A binder for this site on a eukaryotic glutaredoxin domain-containing protein had to satisfy a mixed surface, where exposed tyrosine rings and prolines lay among a lysine, small polar side chains and loop backbone. The chemical problem was to cover the nonpolar parts while replacing the hydrogen bonds that the polar groups would otherwise make with water.

Target sequence: MSAAQTKTDSIIAENAVAVFSKSYCPYCKATKQLLNDLNAKYYSIELDQVDDGSAIQAYLKEKTNQGSVPNIFIGQKHVGGNSDLQAKNKKELEAQLKELNVIVA

Starting design, an 87-residue minibinder: SGEEEELSEEEQKKEIRELLEEIYEILEEKGEKGDEEAYSEGMNLLDEKIEELDLPKNNPEFKEIIKEIKKSENPEELREIIEKLLQ

In silico complex, binder last:
Amino acid sequence: MSAAQTKTDSIIAENAVAVFSKSYCPYCKATKQLLNDLNAKYYSIELDQVDDGSAIQAYLKEKTNQGSVPNIFIGQKHVGGNSDLQAKNKKELEAQLKELNVIVA
Amino acid sequence: SGEEEELSEEEQKKEIRELLEEIYEILEEKGEKGDEEAYSEGMNLLDEKIEELDLPKNNPEFKEIIKEIKKSENPEELREIIEKLLQ
Repeated sequence: MSAAQTKTDSIIAENAVAVFSKSYCPYCKATKQLLNDLNAKYYSIELDQVDDGSAIQAYLKEKTNQGSVPNIFIGQKHVGGNSDLQAKNKKELEAQLKELNVIVA
Repeated sequence: SGEEEELSEEEQKKEIRELLEEIYEILEEKGEKGDEEAYSEGMNLLDEKIEELDLPKNNPEFKEIIKEIKKSENPEELREIIEKLLQ
């Protein structure tokens, strides 16, 4: 198992909401804004700002069949990109996040 | 190896132009339901080419092109920036 696989899997396993991101990406910013508007705690990593970002992105493409960012995981399950997150029923998303204890009351 | 020499300034400009044209084609082929995917595919191609060519932190013209492209907020802005750069 490569270092990138281990790091990626650990991020997903250890964080109820994980966003694999690039700092310049407007869709990544939109994802973060939605989560912030819901007062949801999340972990994000800026793949353009870490030395192993390309390796992580390649592994994510292998793992999820998605080569794009944002690449979003909630409850250790792959959600997809910003469009997939934005398309979720808002009441169901908020309920899911509350159950995961990531909403700051 | 003598077959994989560092690109000359003229060759770098040609590679940059070809990259911009490829990104432009991706953006022109997007469907109605493809803004995020078209933008991401185009920017992925940019990032891959930067890494492939080991394009230098030392090429100030290319650094400015990358900076301008990364200001874009959506495929339409990206396309407009590329059109200006290709003029």

All structures were computed, and the changes in binding came from a model's assessment of those structures, not from measurement.

The binder's second helix supplied most of the starting interface, from Glu36 beside the target's Asn82 and Ser83 to Glu51 beside the target's Ser54. Each step mutated the binder and was compared with the parent sequence, the best design up to that point.

## Step 1: position 74

Mutating asparagine 74 to glycine left the ranking about the same. This loop residue had only grazed the target's Tyr27, and glycine lightly brushed both Tyr27 and Pro26. The amide apparently contributed little, and the parent sequence was kept.

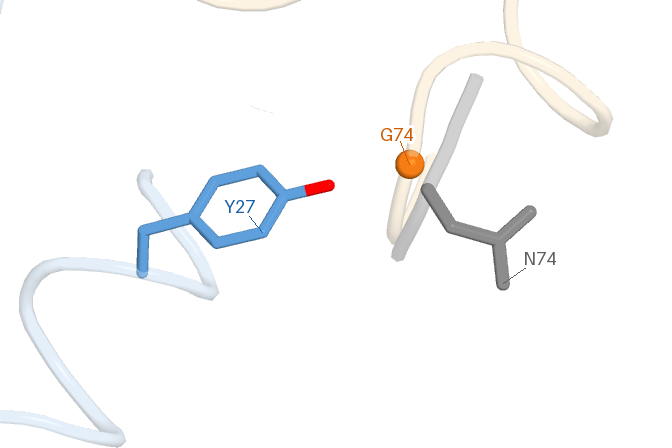
Asparagine 74 to glycine near the target's Tyr27, with the old side chain in gray, the new residue in orange and the target in blue. These views use one predicted model apiece and draw its polar contacts as dashes; the text counts only contacts that most of the models share.

## Step 2: position 36

With glutamate 36 changed to phenylalanine, the design was expected to be a far weaker binder. Glu36, in helix 2, had rested against the target's Tyr27 and Asn82 and hydrogen-bonded to the Ser83 side chain and the backbone of Asn82 and Ser83. The variant could not be placed reliably on the target, plausibly because a phenyl ring cannot replace those bonds. It was discarded.

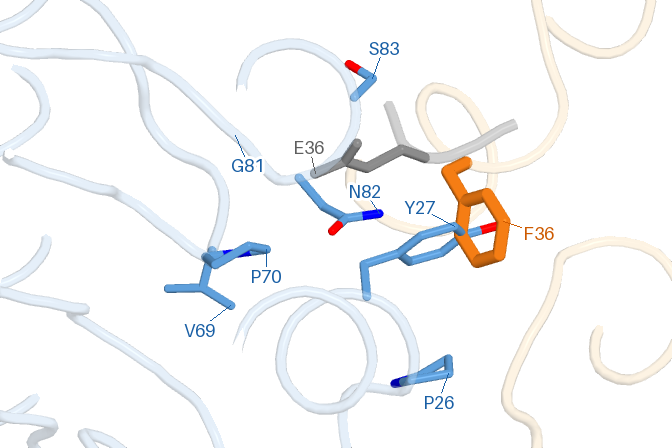
Glutamate 36 to phenylalanine, overlaid on the parent's pose, near the target's Tyr27, Asn82 and Ser83.

## Step 3: positions 2, 40 and 70

Glycine 2 to leucine, serine 40 to glycine and lysine 70 to arginine together ranked higher, and the variant became the parent sequence. Loop position 2 made no lasting target contact in either form. In helix 2, Ser40 had leaned on the target's Ser68, which glycine only skimmed. Arg70, in helix 3, lay against the target's Tyr24 as lysine had. A flat guanidinium group can suit an aromatic ring, but no new contact explained the gain, and no single mutation could be credited.

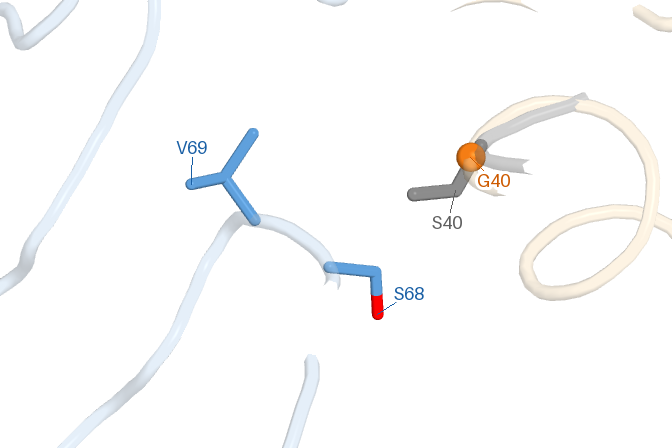
Serine 40 to glycine beside the target's Ser68 and Val69.

## Step 4: positions 44, 47 and 75

The combination of asparagine 44 to serine, aspartate 47 to histidine and proline 75 to aspartate ranked far lower and was dropped. In helix 2, Asn44 had hydrogen-bonded to the target's Gln57 and Gly67 backbone, while Asp47 formed a salt bridge with the target's Lys22 and a hydrogen bond with its Tyr24. Pro75, in helix 4, had just reached the target's Tyr27. No dependable complex emerged. Serine may have been too short and histidine lacked the negative charge, but their effects were not separated.

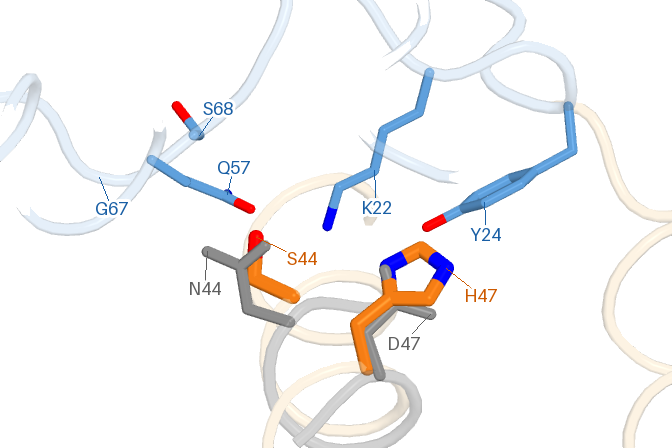
Asparagine 44 to serine and aspartate 47 to histidine, overlaid on the parent's pose, near the target's Lys22, Tyr24, Gln57 and Gly67.

## Step 5: positions 36, 43 and 51

Changing glutamate 36 to aspartate, methionine 43 to histidine and glutamate 51 to methionine gave what was expected to be a much weaker binder. In the parent sequence, which stayed, Met43 covered the target's Tyr24 and Glu51 hydrogen-bonded to its Ser54. Aspartate kept the charge at 36 with less reach, histidine made 43 more polar, and methionine removed the carboxylate at 51. Any of these helix 2 mutations could have left the binding mode as uncertain as it was.

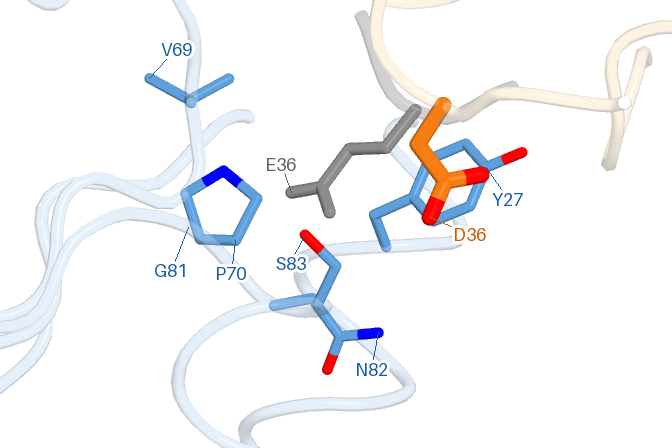
Glutamate 36 to aspartate, overlaid on the parent's pose, near the target's Tyr27, Asn82 and Ser83.

## Step 6: position 74

Asparagine 74 to glycine, now on the step 3 parent sequence, again ranked about level. A faint contact with the target's Tyr27 once more became faint contacts with Pro26 and Tyr27, apparently too slight to matter. Asparagine stayed.

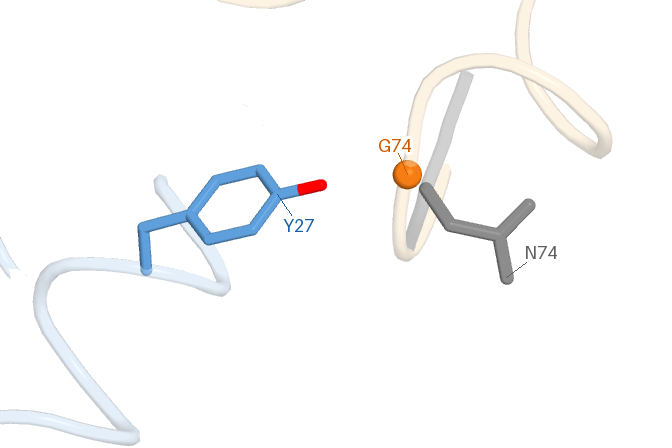
Asparagine 74 to glycine beside the target's Tyr27.

## Step 7: position 47

Aspartate 47 to phenylalanine ranked far below the parent sequence and was rejected. The ring could offer neither a salt bridge to the target's Lys22 nor a hydrogen bond to its Tyr24, and the model found no convincing placement. As a lone mutation, it suggested that this spot needed a polar partner more than extra aromatic surface.

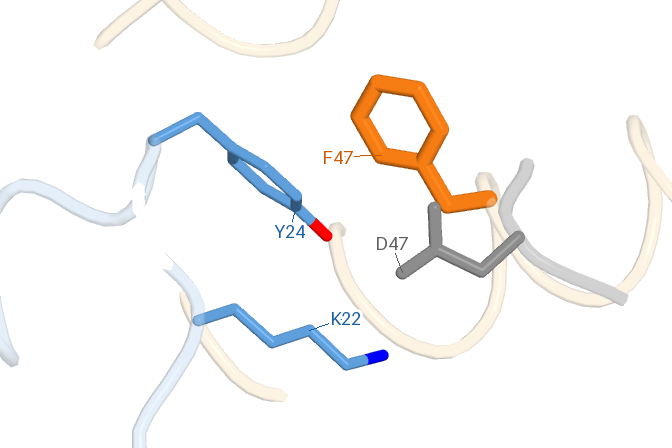
Aspartate 47 to phenylalanine, overlaid on the parent's pose, near the target's Lys22 and Tyr24.

## Step 8: positions 39, 44 and 74

A variant with tyrosine 39 to valine, asparagine 44 to glutamine and asparagine 74 to isoleucine was expected to be a far weaker binder. Tyr39, in helix 2, had nestled against the target's Pro26 and Tyr27, a surface that valine was probably too small to cover. Glutamine lengthened the amide that had met the target's Gln57 and Gly67, and isoleucine added bulk at the rim. With no trustworthy complex, the cause stayed unresolved, and none was kept.

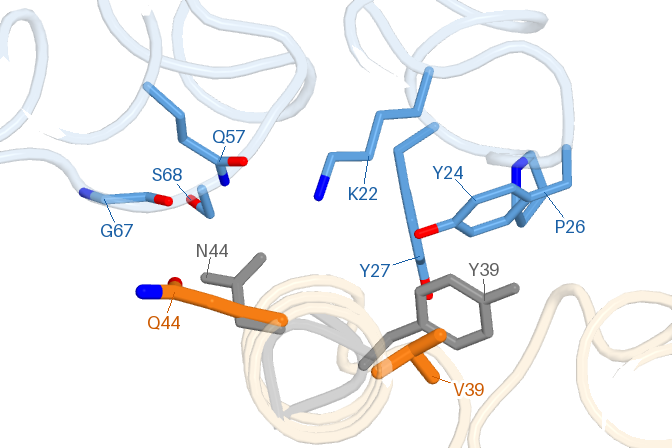
Asparagine 44 to glutamine and tyrosine 39 to valine, overlaid on the parent's pose, near the target's Pro26, Tyr27, Gln57 and Gly67.

## Step 9: positions 39, 44 and 73

Tyrosine 39 to arginine, asparagine 44 to phenylalanine and glutamate 73 to aspartate jointly ranked much lower, and the parent sequence stood. The variant's position on the target was uncertain. It had a charge in place of the ring beside the target's Pro26 and Tyr27, and a ring in place of the amide beside its Gln57. Both seemed likelier causes than shortening loop residue Glu73, which had only brushed the target's Pro26.

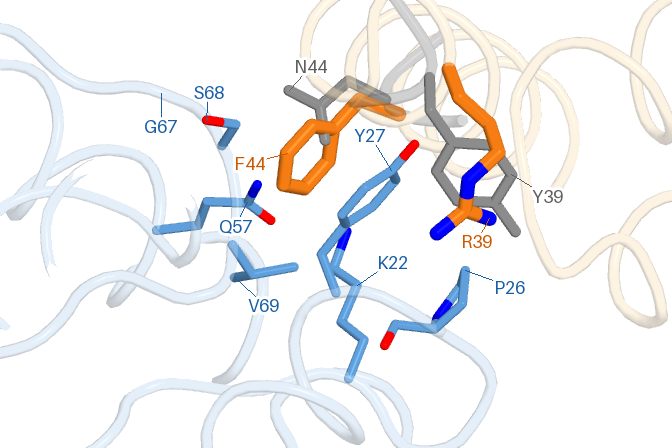
Asparagine 44 to phenylalanine and tyrosine 39 to arginine, overlaid on the parent's pose, near the target's Pro26, Tyr27, Gln57 and Gly67.

## Step 10: positions 36, 51 and 74

Mutating glutamate 36 to methionine, glutamate 51 to lysine and asparagine 74 to isoleucine made for a far lower ranking. Methionine had roughly glutamate's length but no carboxylate for the target's Asn82 and Ser83. Lysine reversed the charge facing the target's Ser54, and isoleucine replaced a marginal contact with its Tyr27. Lost hydrogen bonds may explain why no reliable complex formed in the model. The set was dropped.

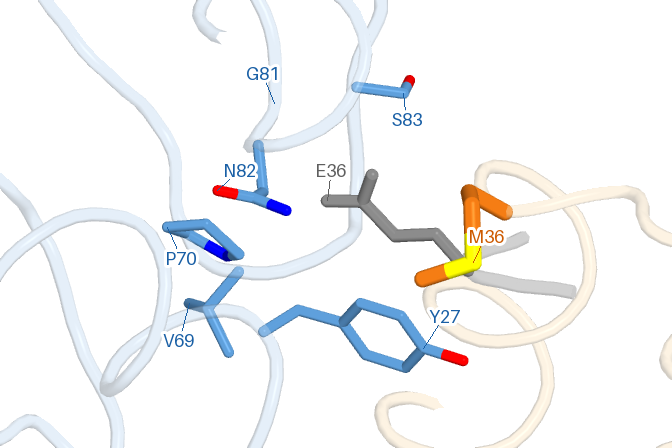
Glutamate 36 to methionine, overlaid on the parent's pose, near the target's Tyr27, Asn82 and Ser83.

## Step 11: positions 47, 70 and 82

With aspartate 47 to glutamate, arginine 70 to lysine and isoleucine 82 to leucine, the design was expected to be about as strong a binder as the parent sequence, which was retained. Glu47 kept the hydrogen bond to the target's Tyr24 but lost the salt bridge to its Lys22. Lys70 still lay on that tyrosine, and the binder's position 82, in helix 4, remained off the interface. The salt bridge thus seemed dispensable with a carboxylate still at 47, unless the other mutations compensated.

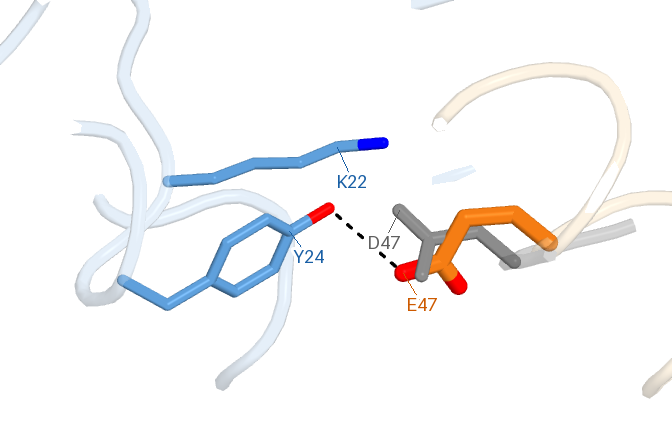
Aspartate 47 to glutamate beside the target's Lys22 and Tyr24.

## Step 12: positions 39, 43 and 51

Tyrosine 39 to arginine, methionine 43 to glutamate and glutamate 51 to lysine produced a design that ranked far lower and was set aside. Charges replaced the side chains covering the target's Pro26, Tyr27 and Tyr24, and the charge beside its Ser54 flipped. No credible binding mode was found, perhaps because burying charges against those rings would cost too much hydration.

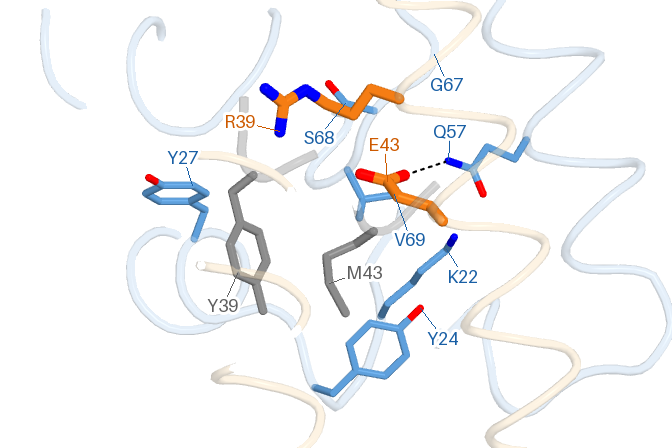
Methionine 43 to glutamate and tyrosine 39 to arginine near the target's Tyr24 and Tyr27.

## Step 13: position 36

After glutamate 36 to glutamine, the design was expected to be a much weaker binder, so glutamate stayed. Glutamine nearly matched it in shape, yet the complex became unreliable. The target's Asn82 and Ser83 lay in a helix, and backbone NH groups at a helix's start often favor an anion. A need for both charge and reach would fit every replacement tried here, including the shorter aspartate.

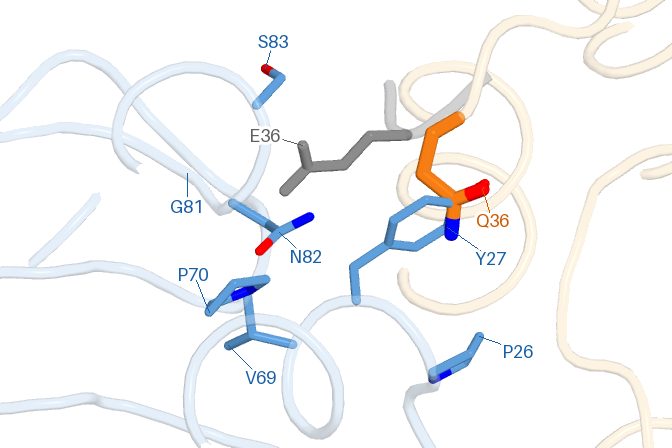
Glutamate 36 to glutamine, overlaid on the parent's pose, near the target's Tyr27, Asn82 and Ser83.

## Step 14: position 39

On its own, tyrosine 39 to asparagine ranked far lower and was not kept. A small polar amide replaced the broad ring that had met the target's Pro26 and Tyr27, and the binder could no longer be positioned with confidence. Proline and aromatic rings stack well, so losing that surface was a likely cause.

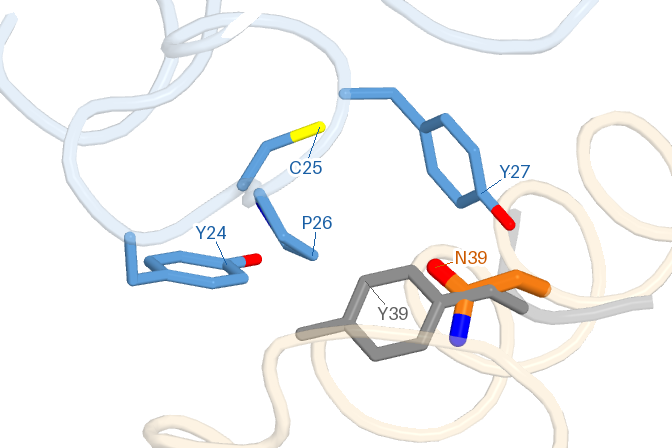
Tyrosine 39 to asparagine near the target's Pro26 and Tyr27.

## Step 15: positions 36, 39 and 70

Combining glutamate 36 to aspartate, tyrosine 39 to phenylalanine and arginine 70 to glutamate gave a design expected to be a far weaker binder. It had no dependable placement and was discarded. The ring at 39 survived, but the carboxylate facing the target's Ser83 was shortened and the charge beside its Tyr24 reversed. Whether phenylalanine alone could serve at 39 therefore remained open.

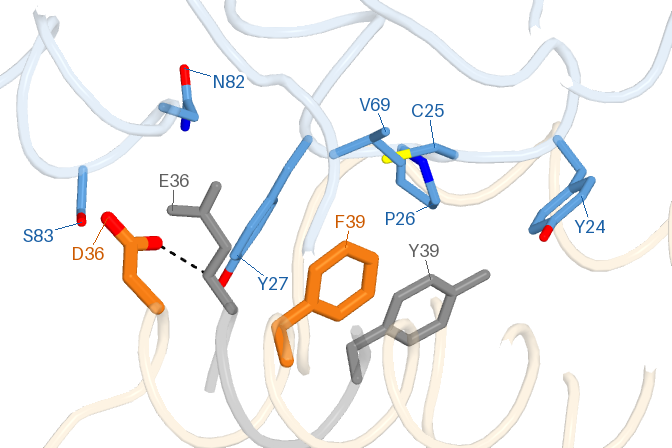
Glutamate 36 to aspartate and tyrosine 39 to phenylalanine near the target's Pro26, Tyr27, Asn82 and Ser83.

## Step 16: position 62

Phenylalanine 62 to methionine was expected to yield a stronger binder and entered the parent sequence. Neither side chain at this helix 3 position held a contact with the target, so the contacts did not explain the gain. Flexible methionine may have altered how the binder's own helices fitted together.

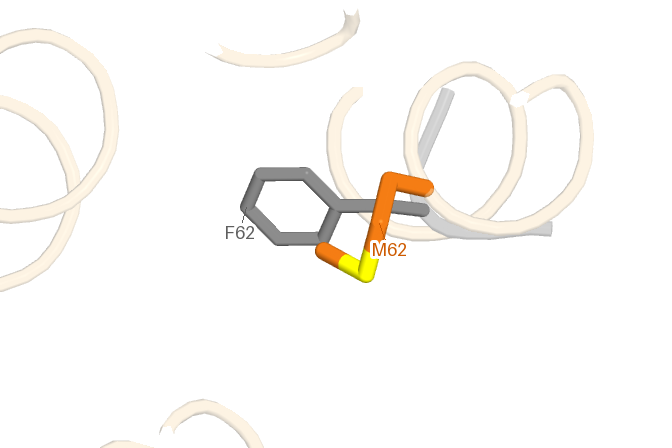
Phenylalanine 62 to methionine, with no target residue close enough to draw.

## Step 17: positions 58, 74 and 75

Asparagine 58 to glycine, asparagine 74 to glycine and proline 75 to alanine ranked higher as a set, and all were carried forward. Loop position 58 stayed off the interface, Gly74 skimmed the target's Pro26 and Tyr27, and Ala75 grazed Tyr27 as proline had. Since Gly74 alone had twice made little difference, the gain probably involved the other mutations or the combination, perhaps through added backbone freedom.

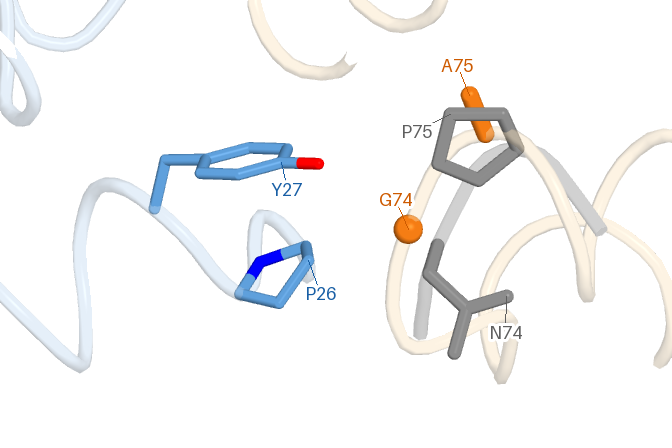
Asparagine 74 to glycine and proline 75 to alanine beside the target's Pro26 and Tyr27.

## Step 18: position 13

The ranking hardly moved with lysine 13 to aspartate, and the parent sequence was kept. This helix 1 position engaged no target residue before or after, which probably explained why reversing its charge mattered so little.

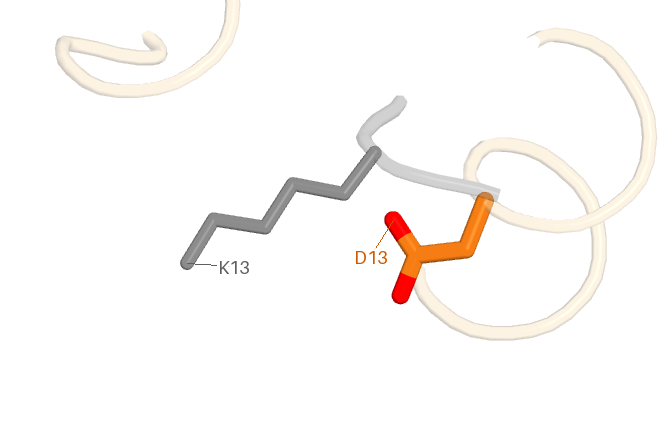
Lysine 13 to aspartate, with no target residue close enough to draw.

## Step 19: positions 52, 61 and 84

Glutamate 52 to lysine, glutamate 61 to lysine and lysine 84 to arginine together ranked lower and were not adopted. These positions, in helices 2, 3 and 4, had no persistent target contacts in either design. The shift toward positive charge might have disturbed the binder's own electrostatics, but the contacts offered no explanation.

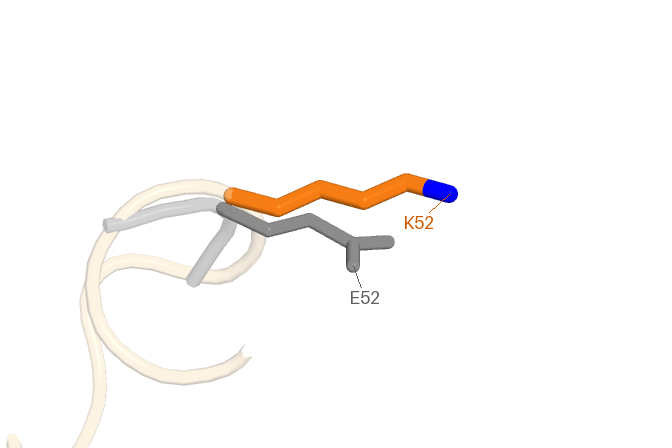
Glutamate 52 to lysine, with no target residue close enough to draw.

## The resulting design

The best design was the one from step 17: SLEEEELSEEEQKKEIRELLEEIYEILEEKGEKGDEEAYGEGMNLLDEKIEELDLPKGNPEMKEIIKEIRKSEGAEELREIIEKLLQ

It carried Leu2, Gly40, Gly58, Met62, Arg70, Gly74 and Ala75, ranked far higher than the start, and had a confidently predicted interface. Its main contacts were largely the original ones, with Asp47 now also resting against the target's Tyr24.

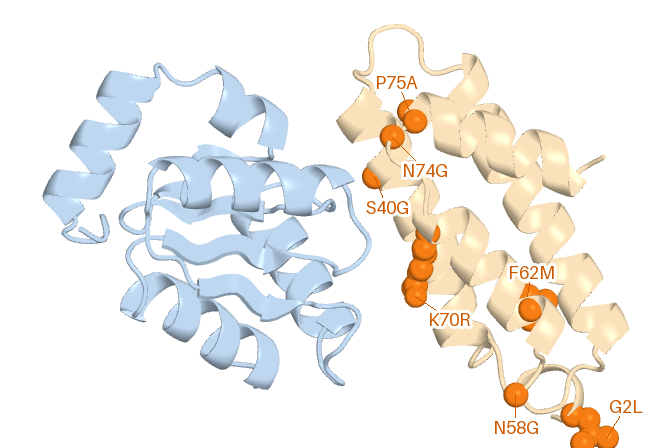
The whole final complex, with the target in pale blue, the binder in pale orange and the side chains that differ from the start as orange spheres.

## What the target favored

The predictions favored a binder whose second helix matched each patch of the site. Single mutations gave the clearest evidence for three positions: a full-length, charged glutamate at 36 for the target's Asn82 and Ser83, tyrosine's broad ring at 39 for its Pro26 and Tyr27, and a carboxylate at 47 for its Tyr24 and Lys22. At 47, glutamate appeared tolerable in place of aspartate.

The rest of the interface was varied only in combinations, so the preferences were less certain. They were nonpolar Met43 and a long basic residue at 70 against the target's Tyr24, the short Asn44 amide for its Gln57 and Gly67 backbone, and Glu51 for its Ser54.

The predictions argued against neutralizing position 36, putting a nonpolar ring at 47 or shrinking 39 to a small polar residue, and more tentatively against placing charges at 39 and 43. The computed gains came from mutations at the rim and away from the target, with the central contacts left intact.